# Refining an antibody Fv against a DUF86 protein

The target is a bacterial DUF86 domain-containing protein. The site is largely helical, formed by segments near the two ends of the chain, and mixes charged side chains with nonpolar ones.

Target sequence: MVFKRESIEDRLMKLDQALKVLEEYKSISWDKYQADIKIQWIIERGFIIIAEMVFDIGAHILSSIYREYCDEYEEIIKGVAGKQIISQNLAKGLEGFGGFRNVLIHEYVKLDAKKVYDALTAKLDILERFKKEIAEWVAKQG

Starting Fv: VH: EVQLVESGGGLVQPGGSLRLSCAASGFTISDGYQHWVRKAPGKGLEWVARIYADLKLIRYADSVKGRFTISADTSKNTAYLQMNSLRAEDTAVYYCSRDAYKGFRYMAYWGQGTLVTVSS VL: DIQMTQSPSSLSASVGDRVTITCRASQDIDYYFAWYQEKPGKAPKLLIYSASSLPSGVPSRFSGSRSGTDFTLTISSLQPEDFATYYCQQVDEVPYTFGQGTKVEIK

Nothing here has been measured: the structures and the effects on binding all come from computational prediction. Numbering runs sequentially along each chain, and binder residues are marked VH or VL. Each variant is built on and compared with the best design so far, the incumbent.

## 1. VH Leu55Ala

VH Leu55, in CDR-H2, rests against target Leu12, Met13 and Lys131. If alanine is introduced here, the prediction is impaired binding.

The variant cannot be placed reliably on the target, so its contacts are unknown. A methyl group is probably too short to cover the surface that leucine buries.

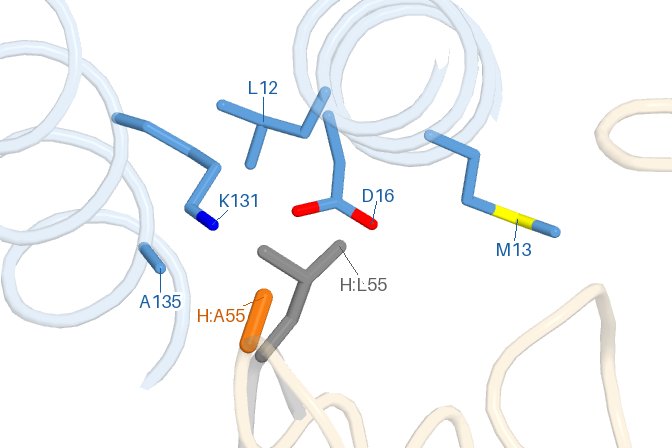
VH Leu55Ala, with the old side chain gray, the new one orange, and target residues including Leu12, Met13 and Lys131 blue. The close-ups each come from a single predicted structure, whose polar contacts are dashed; only those that persist from model to model count as bonds in the text.

## 2. VH Leu55Tyr

Tyrosine replaces the same leucine, next to target Leu12, Met13 and Lys131. The predicted effect on binding is strongly unfavorable.

Again there is no trustworthy pose to inspect. With both a smaller and a larger residue faring worse, the position seems to depend on size and shape.

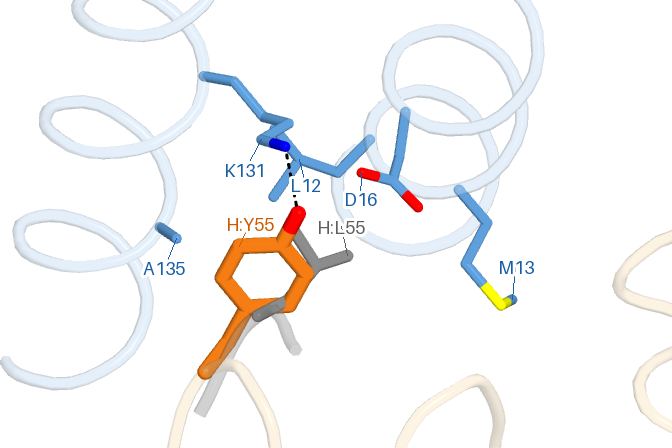
VH Leu55Tyr beside target Leu12, Met13 and Lys131.

## 3. VH Leu57Arg

VH Leu57 lies against target Glu9 and Ala135. Relative to the incumbent, arginine greatly weakens the modelled association.

The complex is too uncertain to assign contacts. Arginine could in principle pair with target Glu9, but a long, charged side chain may be hard to accommodate on a partly nonpolar surface near target Arg5.

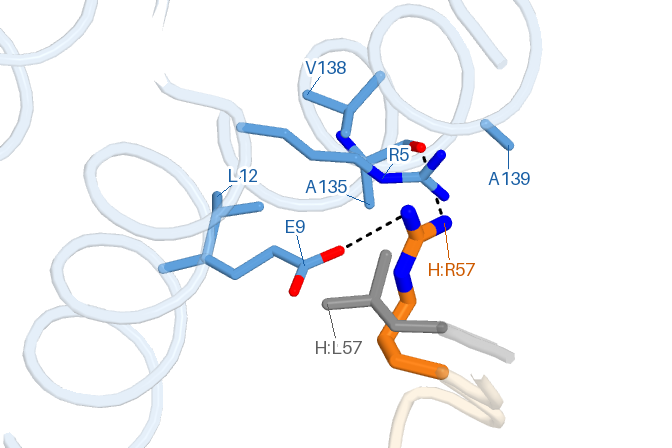
VH Leu57Arg among target Arg5, Glu9, Leu12, Ala135, Val138 and Ala139.

## 4. VL Asp92Lys

VL Asp92, in CDR-L3, forms a salt bridge with target Lys4, and this edit reverses its charge. The variant is predicted to be a much weaker binder.

No dependable pose emerges. The likely cause is that an attractive pair has become two lysines that repel each other.

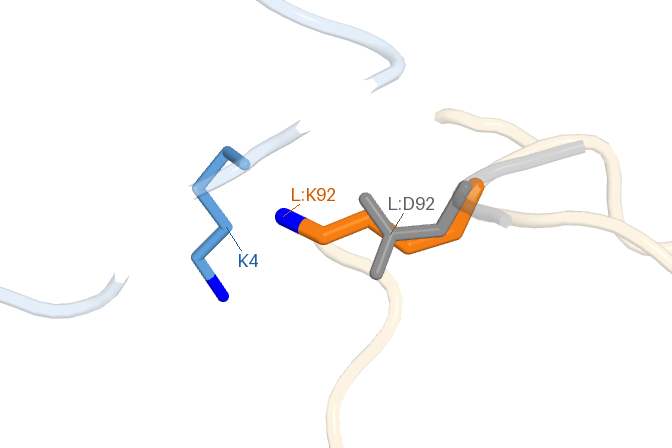
VL Asp92Lys next to target Lys4.

## 5. VL Val94Thr

VL Val94 makes a backbone hydrogen bond with target Glu6. With the similarly shaped threonine in place, the Fv is expected to bind about as well, and the incumbent stays.

Threonine keeps that bond and adds another to Glu6. Meanwhile VH Arg59 switches its salt bridge from target Glu6 to Glu9, and VH Asp31 pairs with target Lys20. Exposed polar contacts compete with water, which may explain why the reshuffle yields no net gain.

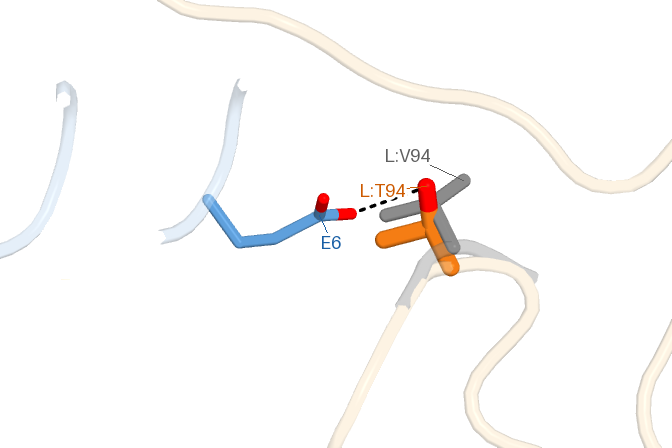
VL Val94Thr next to target Glu6.

## 6. VH Arg59Ser

VH Arg59 forms a salt bridge with target Glu6 while leaning on the like-charged target Arg5. The prediction classes serine as roughly neutral for affinity, and the edit is not kept.

Serine only grazes Arg5, while VH Leu57 gains contact with target Val138 and Ala139. That packing and the relief of repulsion may offset the lost salt bridge.

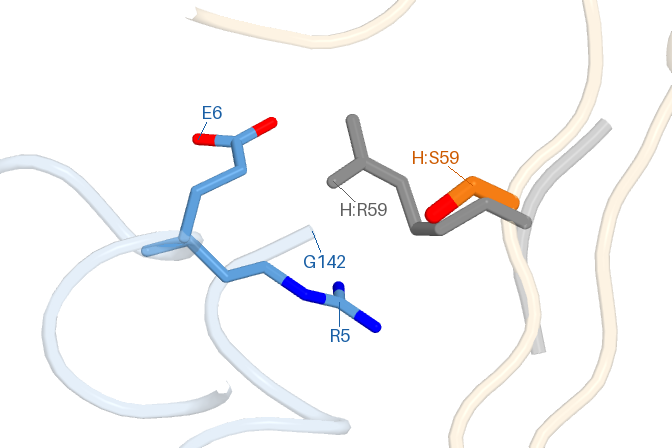
VH Arg59Ser near target Arg5, Glu6 and Gly142.

## 7. VH Tyr101Pro

VH Tyr101, in CDR-H3, has no consistent contact with the target. If proline is introduced, predicted binding improves, and this variant becomes the incumbent.

Proline makes no lasting contact either, but its neighbors change partners. VH Phe104 settles against target Asp10, Met13 and Lys14, and VH Lys102 leaves target Gln17. Proline restricts the backbone, so it plausibly favors a loop shape that suits the target helix.

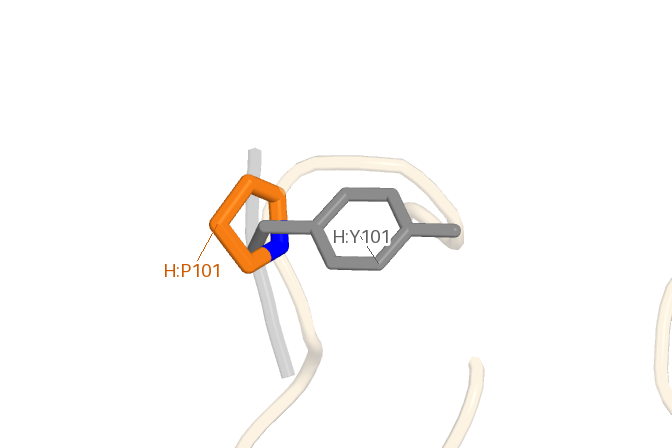
VH Tyr101Pro, with no target residue close enough to draw.

## 8. VH Ala100Gly

The adjacent VH Ala100 also lacks a steady target contact. The computed effect of glycine on binding is about neutral, so alanine stays.

Glycine does not engage the target, although VH Asp31 gains a backbone hydrogen bond with target Gln17 and VH Tyr52 packs against target Asp16. The added flexibility may cancel whatever these contribute.

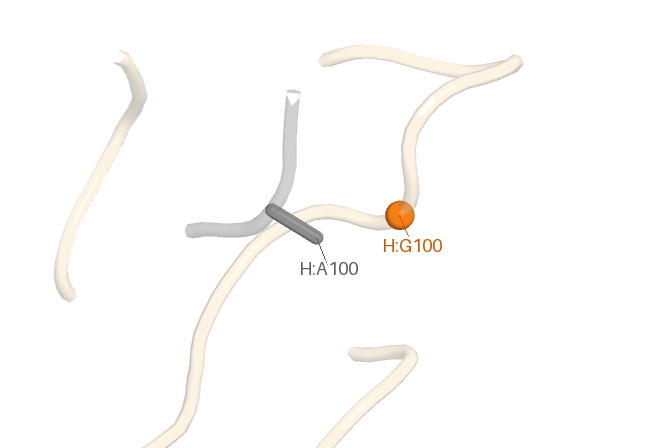
VH Ala100Gly, with no target residue near enough to show.

## 9. VH Leu57Asn

In the incumbent, VH Leu57 touches target Glu9. Against that baseline, asparagine weakens the predicted association.

The amide stays against Glu9 and hydrogen-bonds to it, but VH Tyr33 loses its own bond to that glutamate, and VH Phe104 loses contact with target Asp10. The new bond seems merely to replace an existing one. Together with the arginine result, this suggests a preference for a nonpolar side chain.

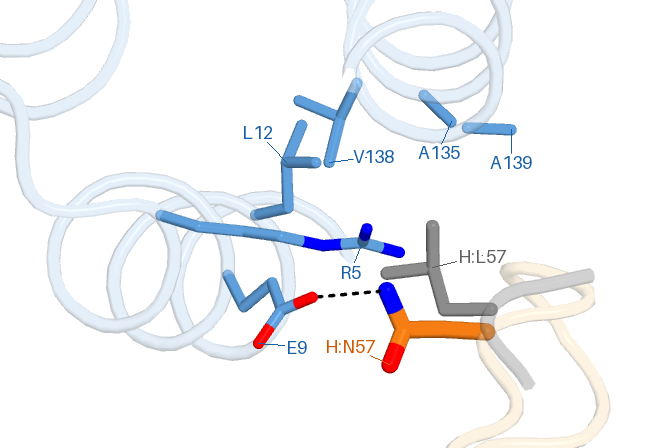
VH Leu57Asn with target Glu9 and nearby Leu12, Ala135, Val138 and Ala139.

## 10. VH Leu55Tyr

This edit returns in the design carrying VH Pro101, where VH Leu55 contacts target Leu12 and Lys131. The variant is modelled as a far weaker binder than the incumbent.

This time the contacts can be read. Tyrosine hydrogen-bonds to target Lys131 and lies against it and Ala135, but no longer packs against Leu12. A polar bond is apparently poor compensation for leucine's hydrophobic fit.

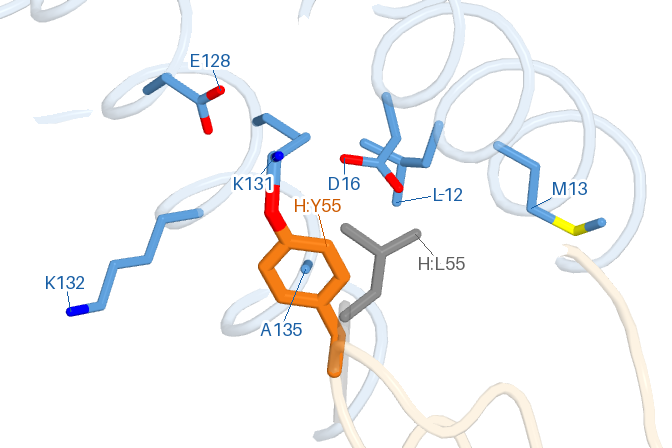
VH Leu55Tyr with target residues including Leu12, Lys131 and Ala135.

## 11. VH Phe104Leu

VH Phe104 lies across target Asp10, Met13 and Lys14. With leucine in place, the Fv is expected to bind better, and the edit is carried forward.

Leucine has no persistent target contact. VH Lys102 gains a backbone hydrogen bond with target Lys14, while VH Arg105 stops packing against target Glu6. The smaller side chain may let the loop sit more comfortably, but the contacts do not fully explain the gain.

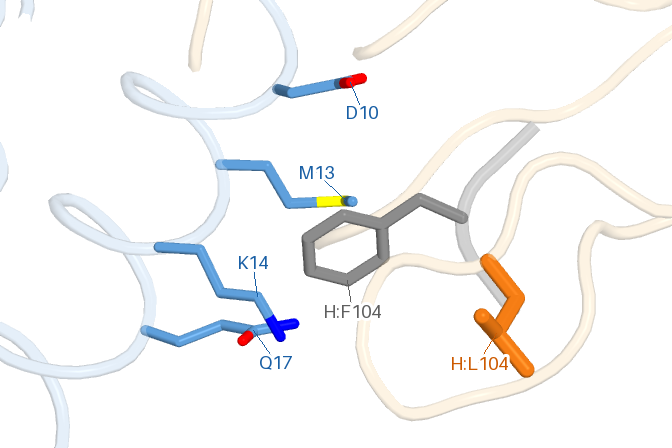
VH Phe104Leu near target Asp10, Met13, Lys14 and Gln17.

## 12. VH Arg105Phe

VH Arg105 forms a salt bridge with target Asp10. The prediction classes phenylalanine as sharply reducing affinity.

The ring rests on target Glu6, and both the salt bridge and the bond between VH Lys102 and target Lys14 disappear. A new salt bridge from VH Arg50 to Glu6 and extra packing by VH Leu55 and VH Leu57 do not compensate. This acidic stretch probably needs a positive partner here.

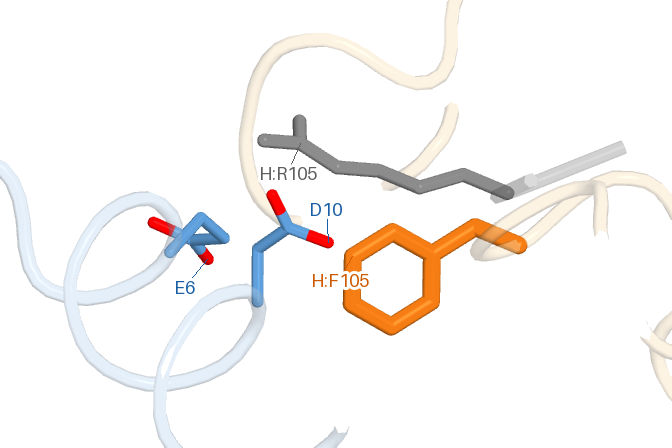
VH Arg105Phe beside target Glu6 and Asp10.

## 13. VH Arg59Phe

VH Arg59 still leans on target Arg5 and pairs with target Glu6. If phenylalanine takes its place, predicted binding suffers.

The ring keeps contact with Arg5 but cannot form the salt bridge. VH Leu57 regains target Ala135, and VH Arg105 regains Glu6. Serine gives up the same bridge without penalty in the starting design, so the trouble may be a bulky hydrophobe in charged surroundings.

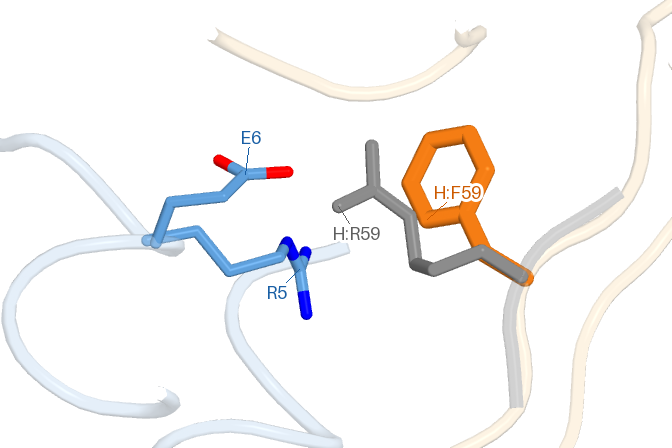
VH Arg59Phe beside target Arg5 and Glu6.

## 14. VH Leu55Phe

VH Leu55 now sits among target Leu12, Asp16 and Lys131. The computed effect of phenylalanine on binding is highly unfavorable.

The ring retains these contacts and adds target Ala135, but VH Tyr52 loses its hydrogen bond to Asp16. Since phenylalanine lacks tyrosine's hydroxyl and still fares badly, aromatic bulk is the likelier shared problem.

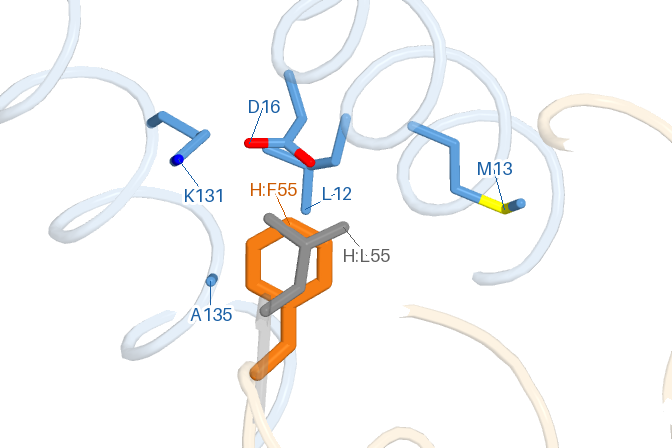
VH Leu55Phe among target Leu12, Met13, Asp16, Lys131 and Ala135.

## 15. VH Tyr33Trp

VH Tyr33, in CDR-H1, hydrogen-bonds to target Glu9 and touches target Met13. Relative to the incumbent, tryptophan strengthens the predicted association, and it is kept.

The indole gives up both interactions and packs against Glu9, which VH Leu57 no longer touches. VH Arg50 also loses its close approach to target Arg5. Broader packing on the glutamate and reduced repulsion could both contribute.

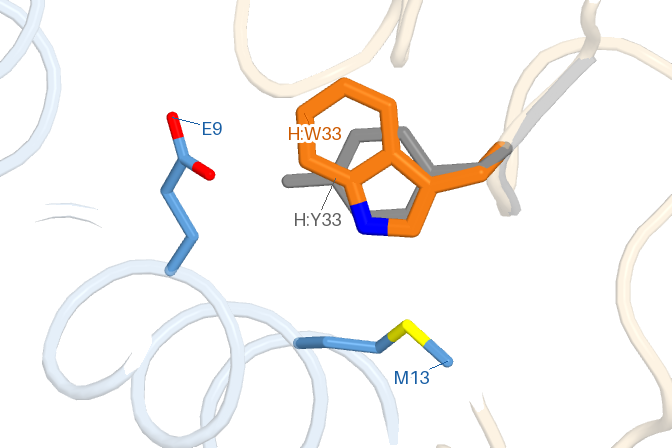
VH Tyr33Trp next to target Glu9 and Met13.

## What this target wants from a binder

The best design is VH Tyr33Trp/Tyr101Pro/Phe104Leu with VL unchanged. It is predicted to bind far better than the start, and its interface is modelled with confidence.

Final Fv: VH: EVQLVESGGGLVQPGGSLRLSCAASGFTISDGWQHWVRKAPGKGLEWVARIYADLKLIRYADSVKGRFTISADTSKNTAYLQMNSLRAEDTAVYYCSRDAPKGLRYMAYWGQGTLVTVSS VL: DIQMTQSPSSLSASVGDRVTITCRASQDIDYYFAWYQEKPGKAPKLLIYSASSLPSGVPSRFSGSRSGTDFTLTISSLQPEDFATYYCQQVDEVPYTFGQGTKVEIK

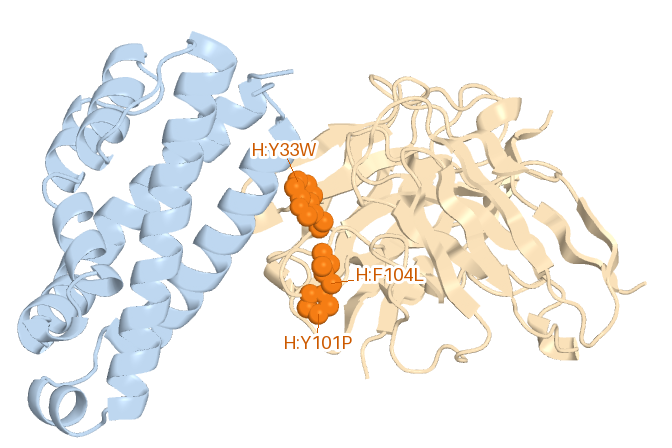
The final complex, with the target pale blue, the binder pale orange, and side chains that differ from the start as orange spheres.

The predictions favor complementary charges, most clearly an acid at VL 92 opposite target Lys4 and a base at VH 105 opposite target Asp10. The final model also pairs VL Glu93 with target Lys4, VH Arg50 with target Glu9 and VH Asp54 with target Lys20, while VH Tyr52 hydrogen-bonds to target Asp16, though no edit tests these positions.

For packing, they favor leucine at VH 55, against target Leu12 and Lys131, and at VH 57, which finishes against target Val138 and Ala139. A broad tryptophan ring suits VH 33. In CDR-H3, proline at VH 101 and leucine at VH 104 appear to help through loop shape.

The predictions argue against aromatic rings or alanine at VH 55, arginine or asparagine at VH 57, phenylalanine at VH 59 or VH 105, and charge reversal at VL 92. An added hydrogen bond does not by itself improve predicted binding here, so each edit should also be judged by what happens to its neighbors.